User: What is the target, and where does the binder sit? These are the starting sequences.

Target: MAHVQKYTKGNVQGLSIHWDRKTEKHSNLDIDKERSDLNYDLCEKEGDTLFRMNQRLSEVHALKRNDLKVCADWVVTLPENLKGISEKEQREFFEKTYEFLANRYGGEKNVLSANVHMDETTPHMHFAFIPVVWDKKKQREKVSAKEVLTRKELKTFHQDLDVFLKQEIPHIYKEGILNDKT

Starting binder: MITIKKMEELAIEDMLKYNLIYPGGDGPITYEQAILYIAENKDEFLKMYEENKNKSEFEFKEELMILMIEISNEGDLDEEEYKEYKKKYLQ

In silico complex, binder last:
């Protein structure tokens, strides 16, 4: 099951250190430092998470409040049923999951990073993005985590991802793996 | 049926495993902070529990994720909501 949360700009400053593996001292003892070279960011844009955040926030309307949620992070863990597949096949899973997420949340322009962590017990991806919607009244793009991460969105996410992965990587993915229906 | 103890275990696991941030914190949540988060939002957790305790574990975990997103909405007012807040509290 994937999990999402939303964050302020100040939250991202702290979290990006962990997402990007910017420190050699990790409080998470499950991190195998010798495996950290296997980690990769599927977002190919210039700069790091914070650079990309500042750049995208300069392009859209965001309320000038320290408590505004400007980022969301989907954490997608490699499903238990897929732990036995090759690292190449695991990369295919994360690449297709990245494609699904980027398209769902307004394209690569809104993506801050997609760090795949291979250096922990279970591989997972942190898909960090800016939740952008069209403001019909003001005729502009605006930041709104609340309007993106609705109950409806969160109730439909796993079913839609399951369908997509079954279509795109049927040699790896079987129906119901993400929603525990099998 | 999901128990209250099981709900607390699932919530703590989610917060620790997914590197969630304790409100007002700058980094990943600690175990102690996860316990405090549940205690500070006890009424919201218990309400969600009573409405969902007979669901499957997957459906319950989905509602738990939604709950934690909805709790964070309290500080995330849009322009229209902020206008109503000002009108109600700053007349």
């Amino acid at each position: 099951m994937a999990h999402v949360q939303k964050y302020t700009k100040g939250n991202v400053q702290g979290l990006s250190i962990h997402w990007d593996r910017k420190t050699e001292k990790h409080s998470n003892l499950d991190i195998d430092k010798e495996r950290s070279d296997l980690n990769y960011d599927l977002c190919e844009k210039e700069g790091d998470t914070l650079f990309r955040m500042n750049q995208r926030l300069s392009e859209v309307h965001a309320l000038k409040r320290n408590d505004l949620k400007v980022c969301a992070d989907w954490v997608v863990t490699l499903p238990e049923n897929l732990k036995g597949i090759s690292e190449k096949e695991q990369r295919e899973f994360f690449e297709k999951t990245y494609e699904f997420l980027a398209n769902r949340y307004g394209g690569e322009k809104n993506v801050l990073s997609a760090n795949v962590h291979m250096d922990e017990t279970t591989p997972h991806m942190h898909f960090a993005f800016i939740p952008v919607v069209w403001d019909k009244k003001k005729q502009r793009e605006k930041v709104s985590a609340k309007e993106v991460l609705t109950r409806k969105e969160l109730k439909t996410f796993h079913q839609d991802l399951d369908v997509f992965l079954k279509q795109e990587i049927p040699h790896i993915y079987k129906e119901g793996i993400l929603n525990d229906k099998t | 049926m999901i128990t209250i103890k099981k709900m607390e275990e699932l919530a703590i696991e989610d917060m620790l495993k997914y590197n969630l941030i304790y409100p007002g914190g700058d980094g990943p949540i600690t175990y102690e902070q996860a316990i405090l988060y549940i205690a500070e939002n006890k009424d919201e957790f218990l309400k969600m529990y009573e409405e969902n305790k007979n669901k499957s574990e997957f459906e319950f975990k989905e509602e738990l994720m939604i709950l934690m997103i909805e709790i964070s909405n309290e500080g995330d007012l849009d322009e229209e909501e902020y206008k109503e807040y000002k009108k109600k509290y700053l007349q």

Reply: The target is a MobV family relaxase from the Bacillus cereus group, possibly just one domain of it. The site includes its N-terminal stretch from Met1 to Tyr7, mostly strand, and a helical surface bearing Arg151, Leu154, Lys155 and His158. The 91-residue minibinder meets it mainly through its third helix and the region where its first helix runs into a loop. Every structure and every shift in binding described here comes from calculation, with no experimental measurement.

Each variant is compared with the baseline, the best design so far.

User: What happens with Ile66 to Val, in the binder's third helix?

Reply: Predicted binding is about the same, so the starting design remains the baseline. Valine is one carbon shorter than isoleucine, yet it rests against the same target residues: Arg151, Leu154 and Lys155. That extra carbon appears to add little.

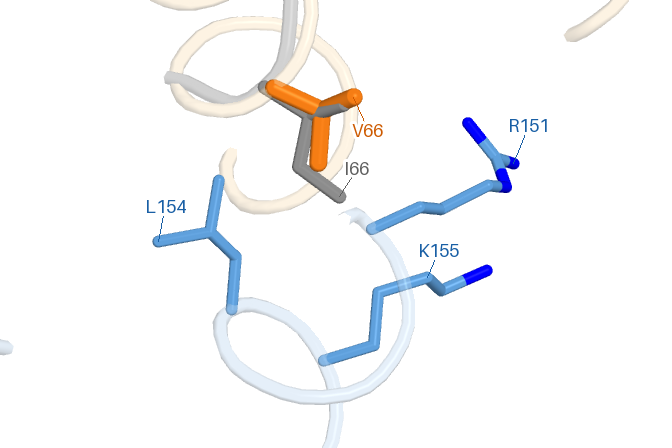
Ile66 to Val beside Arg151, Leu154 and Lys155, with the old side chain in gray, the new one in orange and target residues in blue. Each close-up shows one of several predicted models, with close polar atoms joined by dashes; the discussion ignores those that don't recur across predictions.

User: And Glu70 to Gln, a turn further along?

Reply: The calculation has no real preference, and Glu70 stays. The glutamate forms a salt bridge with the target's Arg151, while the neutral glutamine finds no lasting partner. Elsewhere, binder Asp14 and Tyr18 gain hydrogen bonds to target His3. Either these compensate, or this salt bridge contributes little.

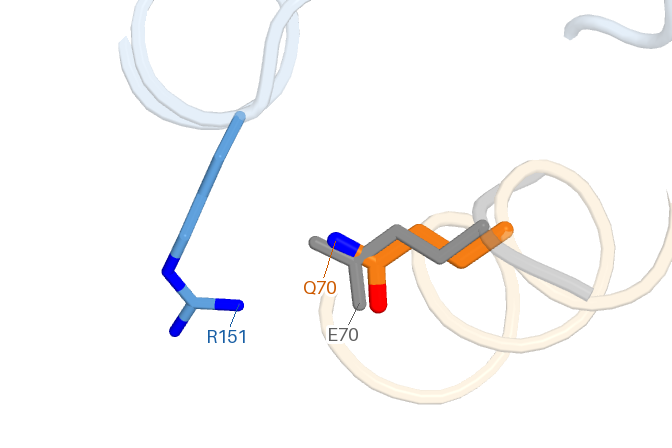
Glu70 to Gln, shown with the target's Arg151.

User: What about Ser72 to Ile, in the same helix?

Reply: It is predicted to diminish binding and is not kept. The small serine sits against the target's Lys6, whereas isoleucine hardly reaches it despite being larger. A branched, nonpolar side chain may fit poorly beside this lysine, where a hydroxyl can accept a hydrogen bond.

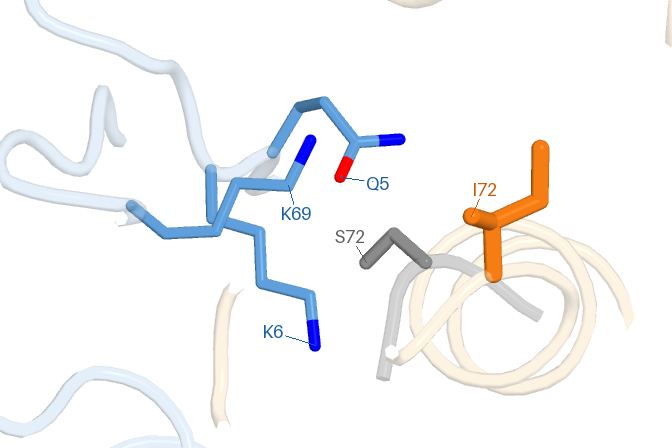
Ser72 to Ile, near the target's Gln5, Lys6 and Lys69.

User: How does Ile21 to Gln fare, in the loop after the first helix?

Reply: It comes out level in the prediction, leaving the baseline as it is. Isoleucine lies against the target's Tyr7, Asn11 and Leu15, while glutamine only grazes Asn11 and Leu15. Since losing that packing has no clear cost, the position seems tolerant of a polar residue.

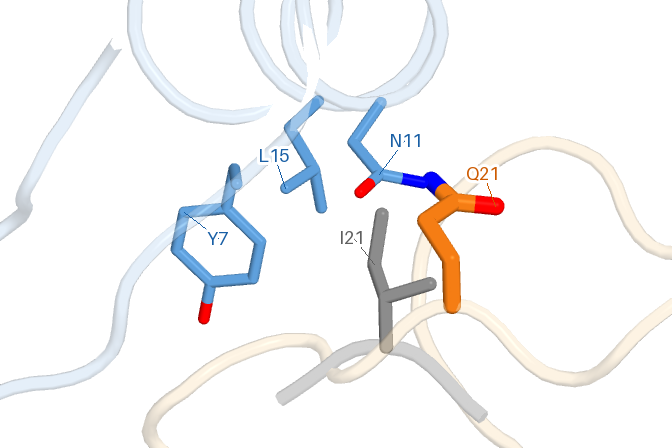
Ile21 to Gln, with the target's Tyr7, Asn11 and Leu15.

User: Back in the third helix, what does Glu62 to Trp do?

Reply: There is no clear predicted gain or loss, so it is not adopted. Glutamate touches the target's Met1. Tryptophan instead reaches Ala2, Trp74, Phe157 and His158 and hydrogen-bonds to the backbone of Leu154, as a large ring with an NH group can.

Other contacts rearrange too. Binder Tyr18 swaps its hydrogen bond to target Met1 for one to Tyr7, and binder Ile21 and Pro28 leave target Leu15 and His18, respectively. Accommodating the ring may cost as much as it brings.

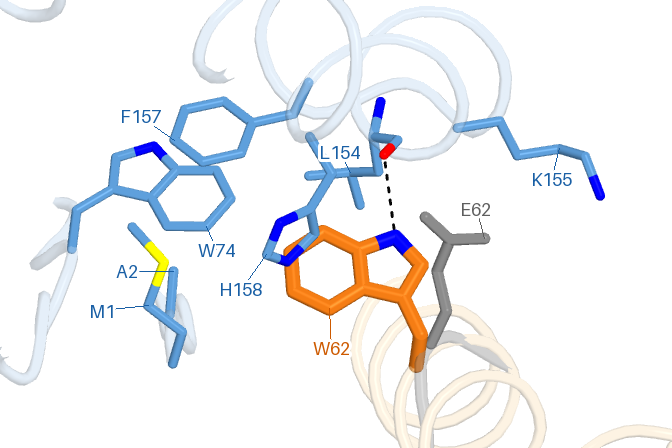
Tryptophan replacing Glu62, with target residues including Met1, Trp74, Leu154, Phe157 and His158.

User: And Asp76 to Gly, at the end of that helix?

Reply: That gives a large predicted loss, and Asp76 is retained. The aspartate makes a salt bridge with the target's Lys6 and lies against its Lys69, while glycine holds no stable contact. A carboxylate suits this lysine-rich spot, so its removal is a likely cause. Glycine's flexibility may also loosen the helix end.

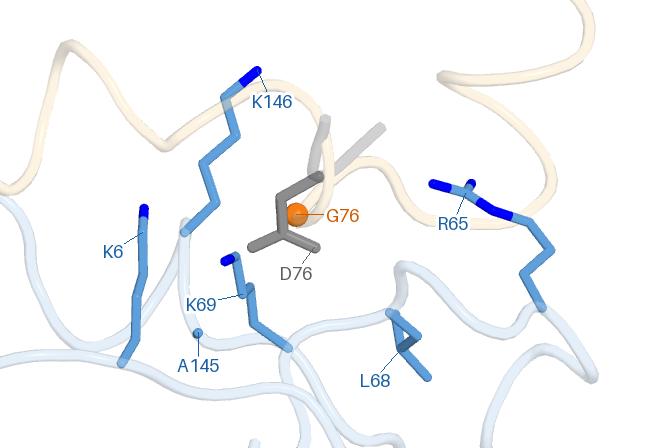
Asp76 to Gly, among target residues including Lys6, Lys69 and Lys146.

User: What about Phe58 to Ser, near the start of the helix?

Reply: The calculation disfavors it, so phenylalanine stays. Its ring nestles against the target's Met1, His158 and Asn179, and serine keeps none of those contacts. Binder Lys61 and Glu62 also lose touch with Met1, and binder Met65 with target Val4. The ring probably helps seat this end of the helix, a job for which serine is too small.

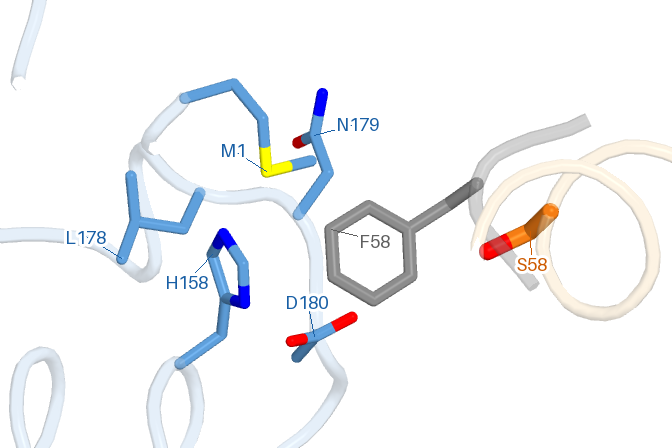
Phe58 to Ser, with the target's Met1, His158, Leu178, Asn179 and Asp180.

User: How does Ile69 to Pro do, in the middle of the helix?

Reply: Predicted binding is weaker, and the change is dropped. Isoleucine spans the target's Val4, Gln5, Lys6, Leu149 and Leu154, while proline keeps only Val4 and Leu154. Proline also lacks the backbone NH needed for helical hydrogen bonding. Lost packing or a strained helix could each be responsible, and this variant alone cannot separate them.

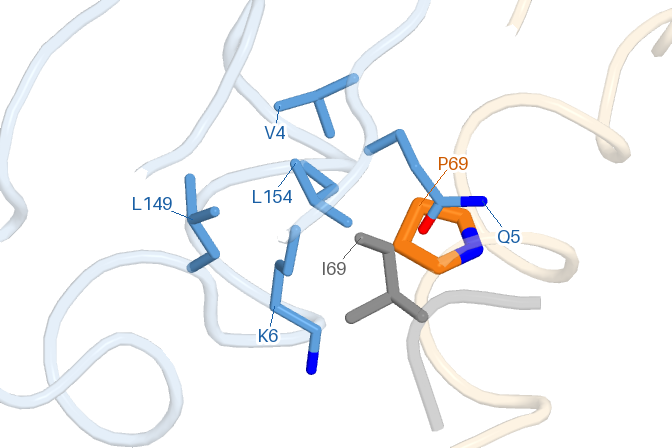
Ile69 to Pro, facing the target's Val4, Gln5, Lys6, Leu149 and Leu154.

User: And Ile69 to Ser?

Reply: This one is essentially neutral in the prediction, and Ile69 stays. Serine gives up the hydrophobic packing but hydrogen-bonds to the target's Lys6 through both backbone and side chain. Those bonds may make up the difference. A bulky hydrophobe is apparently optional here, which suggests that proline's problem is its effect on the helix, or its failure to replace the lost contacts.

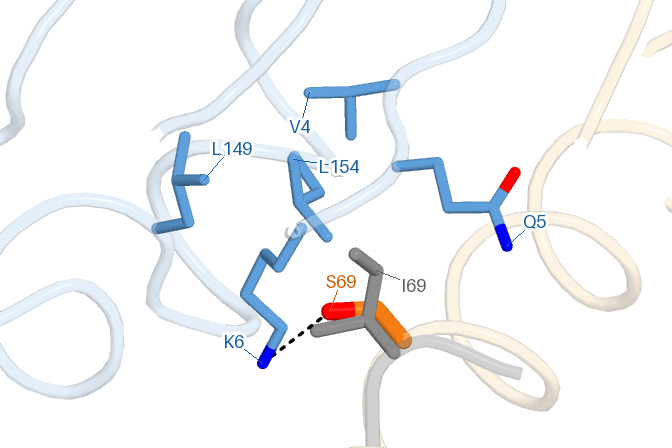
Ile69 to Ser, alongside the target's Val4, Gln5, Lys6, Leu149 and Leu154.

User: What does Ile66 to Ala do?

Reply: Predicted binding barely moves, so the baseline holds. Alanine still touches the target's Leu154 but no longer reaches Arg151 or Lys155. Binder Glu70 and Glu63 settle against those two, respectively, perhaps covering for it. Together with the valine variant, this suggests that side-chain size matters little at position 66.

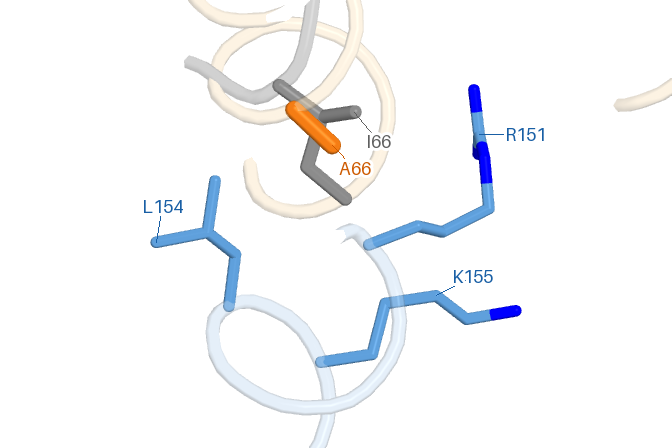
Ile66 to Ala, next to the target's Arg151, Leu154 and Lys155.

User: What about Glu63 to Gln, a turn earlier?

Reply: It comes out behind in the prediction and is set aside. Glu63 forms salt bridges with both Arg151 and Lys155 of the target, while glutamine manages only a hydrogen bond to Arg151. The two side chains are similar in shape, so the missing charge is the likely reason. The same swap is tolerated at position 70, perhaps because Glu63 still pairs with Arg151 in that variant.

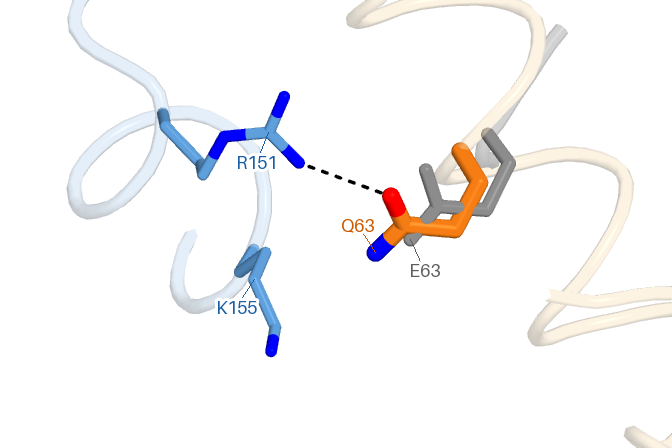
Glu63 to Gln, with the target's Arg151 and Lys155.

User: And Leu20 to Phe, in the loop after the first helix?

Reply: It is predicted to boost binding, and this variant becomes the baseline. Leucine contacts the target's His3 and Gln5, and phenylalanine only Gln5, so the ring's own contacts do not explain the gain.

Its neighbors offer a clue. Binder Tyr18 and Asn19 both gain backbone hydrogen bonds to target Tyr7, and Asn19 comes against target Leu15, although Tyr18 loses its bond to target Met1. The ring may settle this segment into a better alignment with the target's strand.

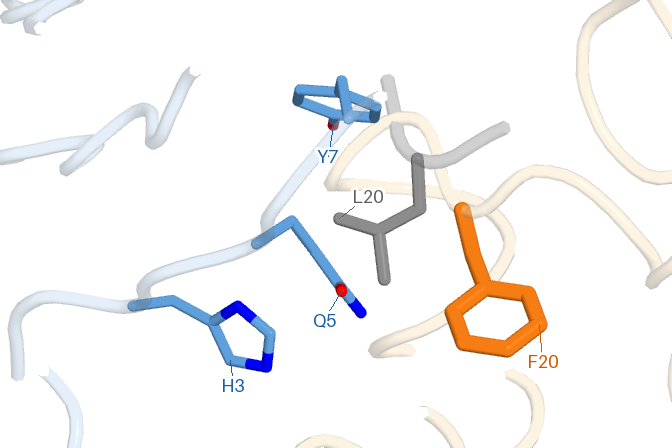
Leu20 to Phe, near the target's His3, Gln5 and Tyr7.

User: With Phe20 in place, what does Glu62 to Leu do?

Reply: The calculation favors it, so Leu62 joins Phe20 in the baseline. In the Phe20 design, Glu62 has a salt bridge with the target's Lys155 and a hydrogen bond to His158. Leucine gives up both and only brushes Met1, Leu154 and His158. Elsewhere, binder Asp14 gains a hydrogen bond to target His3, and binder Phe58 reaches target Asp180.

The direct contacts do not account for the result. Leucine is a good helix former and may avoid the cost of partly burying a charge. Tryptophan brings no predicted gain on the earlier baseline, so removing the charge may not be enough without a suitable size.

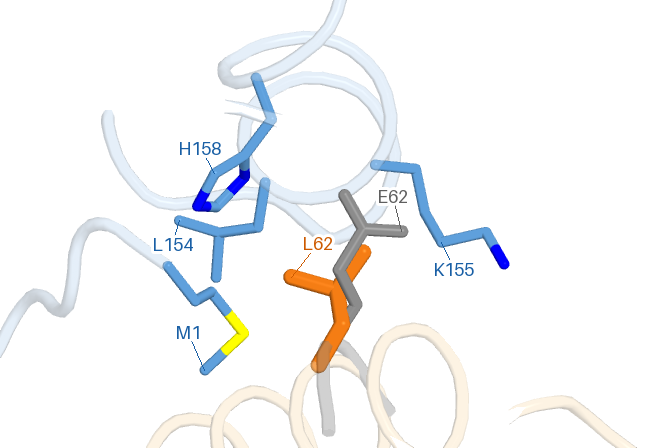
Glu62 to Leu, with the target's Met1, Leu154, Lys155 and His158.

User: How about Lys61 to Glu, next door?

Reply: Predicted binding is much the same, and Lys61 remains. The lysine touches the target's Met1 and forms a salt bridge with Asp180. Glutamate keeps the Met1 contact and pairs with target Lys181 instead. With opposite charges side by side, this target loop seems able to partner either sign.

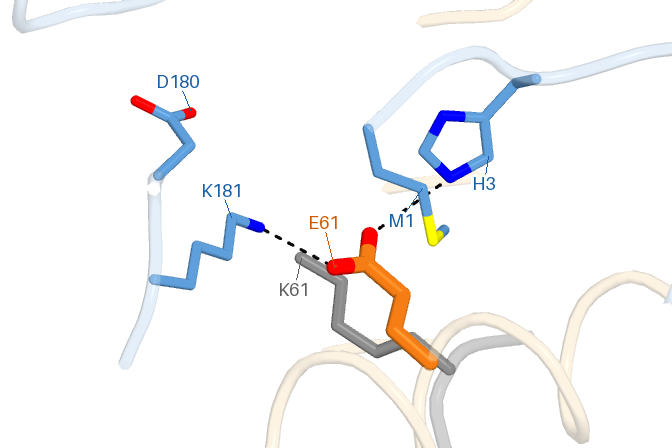
Lys61 to Glu, shown with the target's Met1, His3, Asp180 and Lys181.

User: And Gly25 to Lys, in the loop after the first helix?

Reply: It is predicted to diminish binding sharply, so Gly25 is kept. Glycine only skims the target's Asn11, and lysine has no consistent contact. The binder shifts its position on the target, and its Asp14 and Tyr18 both lose contact with target His3. Glycine can adopt backbone angles that other residues resist, so it may support a loop shape that positions the nearby contacts.

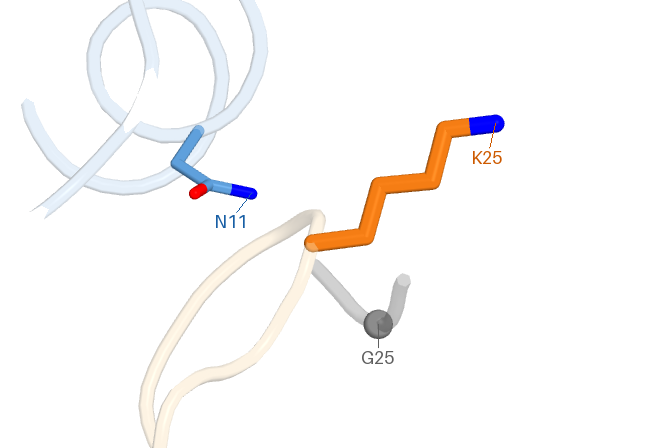
Gly25 to Lys near the target's Asn11, with the old binder superimposed on the new pose.

User: Which design is best overall?

Reply: The one carrying Leu20 to Phe and Glu62 to Leu. Its predicted binding is far stronger than that of the starting design, and its interface is modelled with confidence.

Final binder: MITIKKMEELAIEDMLKYNFIYPGGDGPITYEQAILYIAENKDEFLKMYEENKNKSEFEFKLELMILMIEISNEGDLDEEEYKEYKKKYLQ

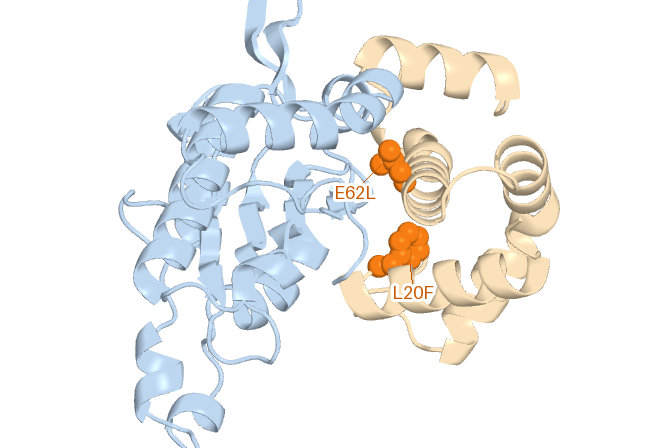
The whole final complex, with the target in pale blue, the binder in pale orange and the side chains that differ from the start as orange spheres.

User: What does this target want from a binder?

Reply: The predictions favor a helix with acidic side chains at particular spots: Asp76 facing the target's Lys6, and Glu63 between its Arg151 and Lys155. They also favor a large ring at Phe58 against target Met1 and His158, a small polar residue at Ser72, and a medium-sized hydrophobe at Leu62. In the loop, they favor Phe20, with the neighboring backbone bonded to target Tyr7, and glycine at position 25.

Binder positions 21, 61, 66 and 70 tolerate the replacements tried, and position 69 accepts isoleucine or serine. The calculation disfavors removing the charge at 63 or 76, serine at 58, isoleucine at 72, proline at 69 and lysine at 25. Extra contacts alone, as with tryptophan at 62, do not ensure a predicted gain.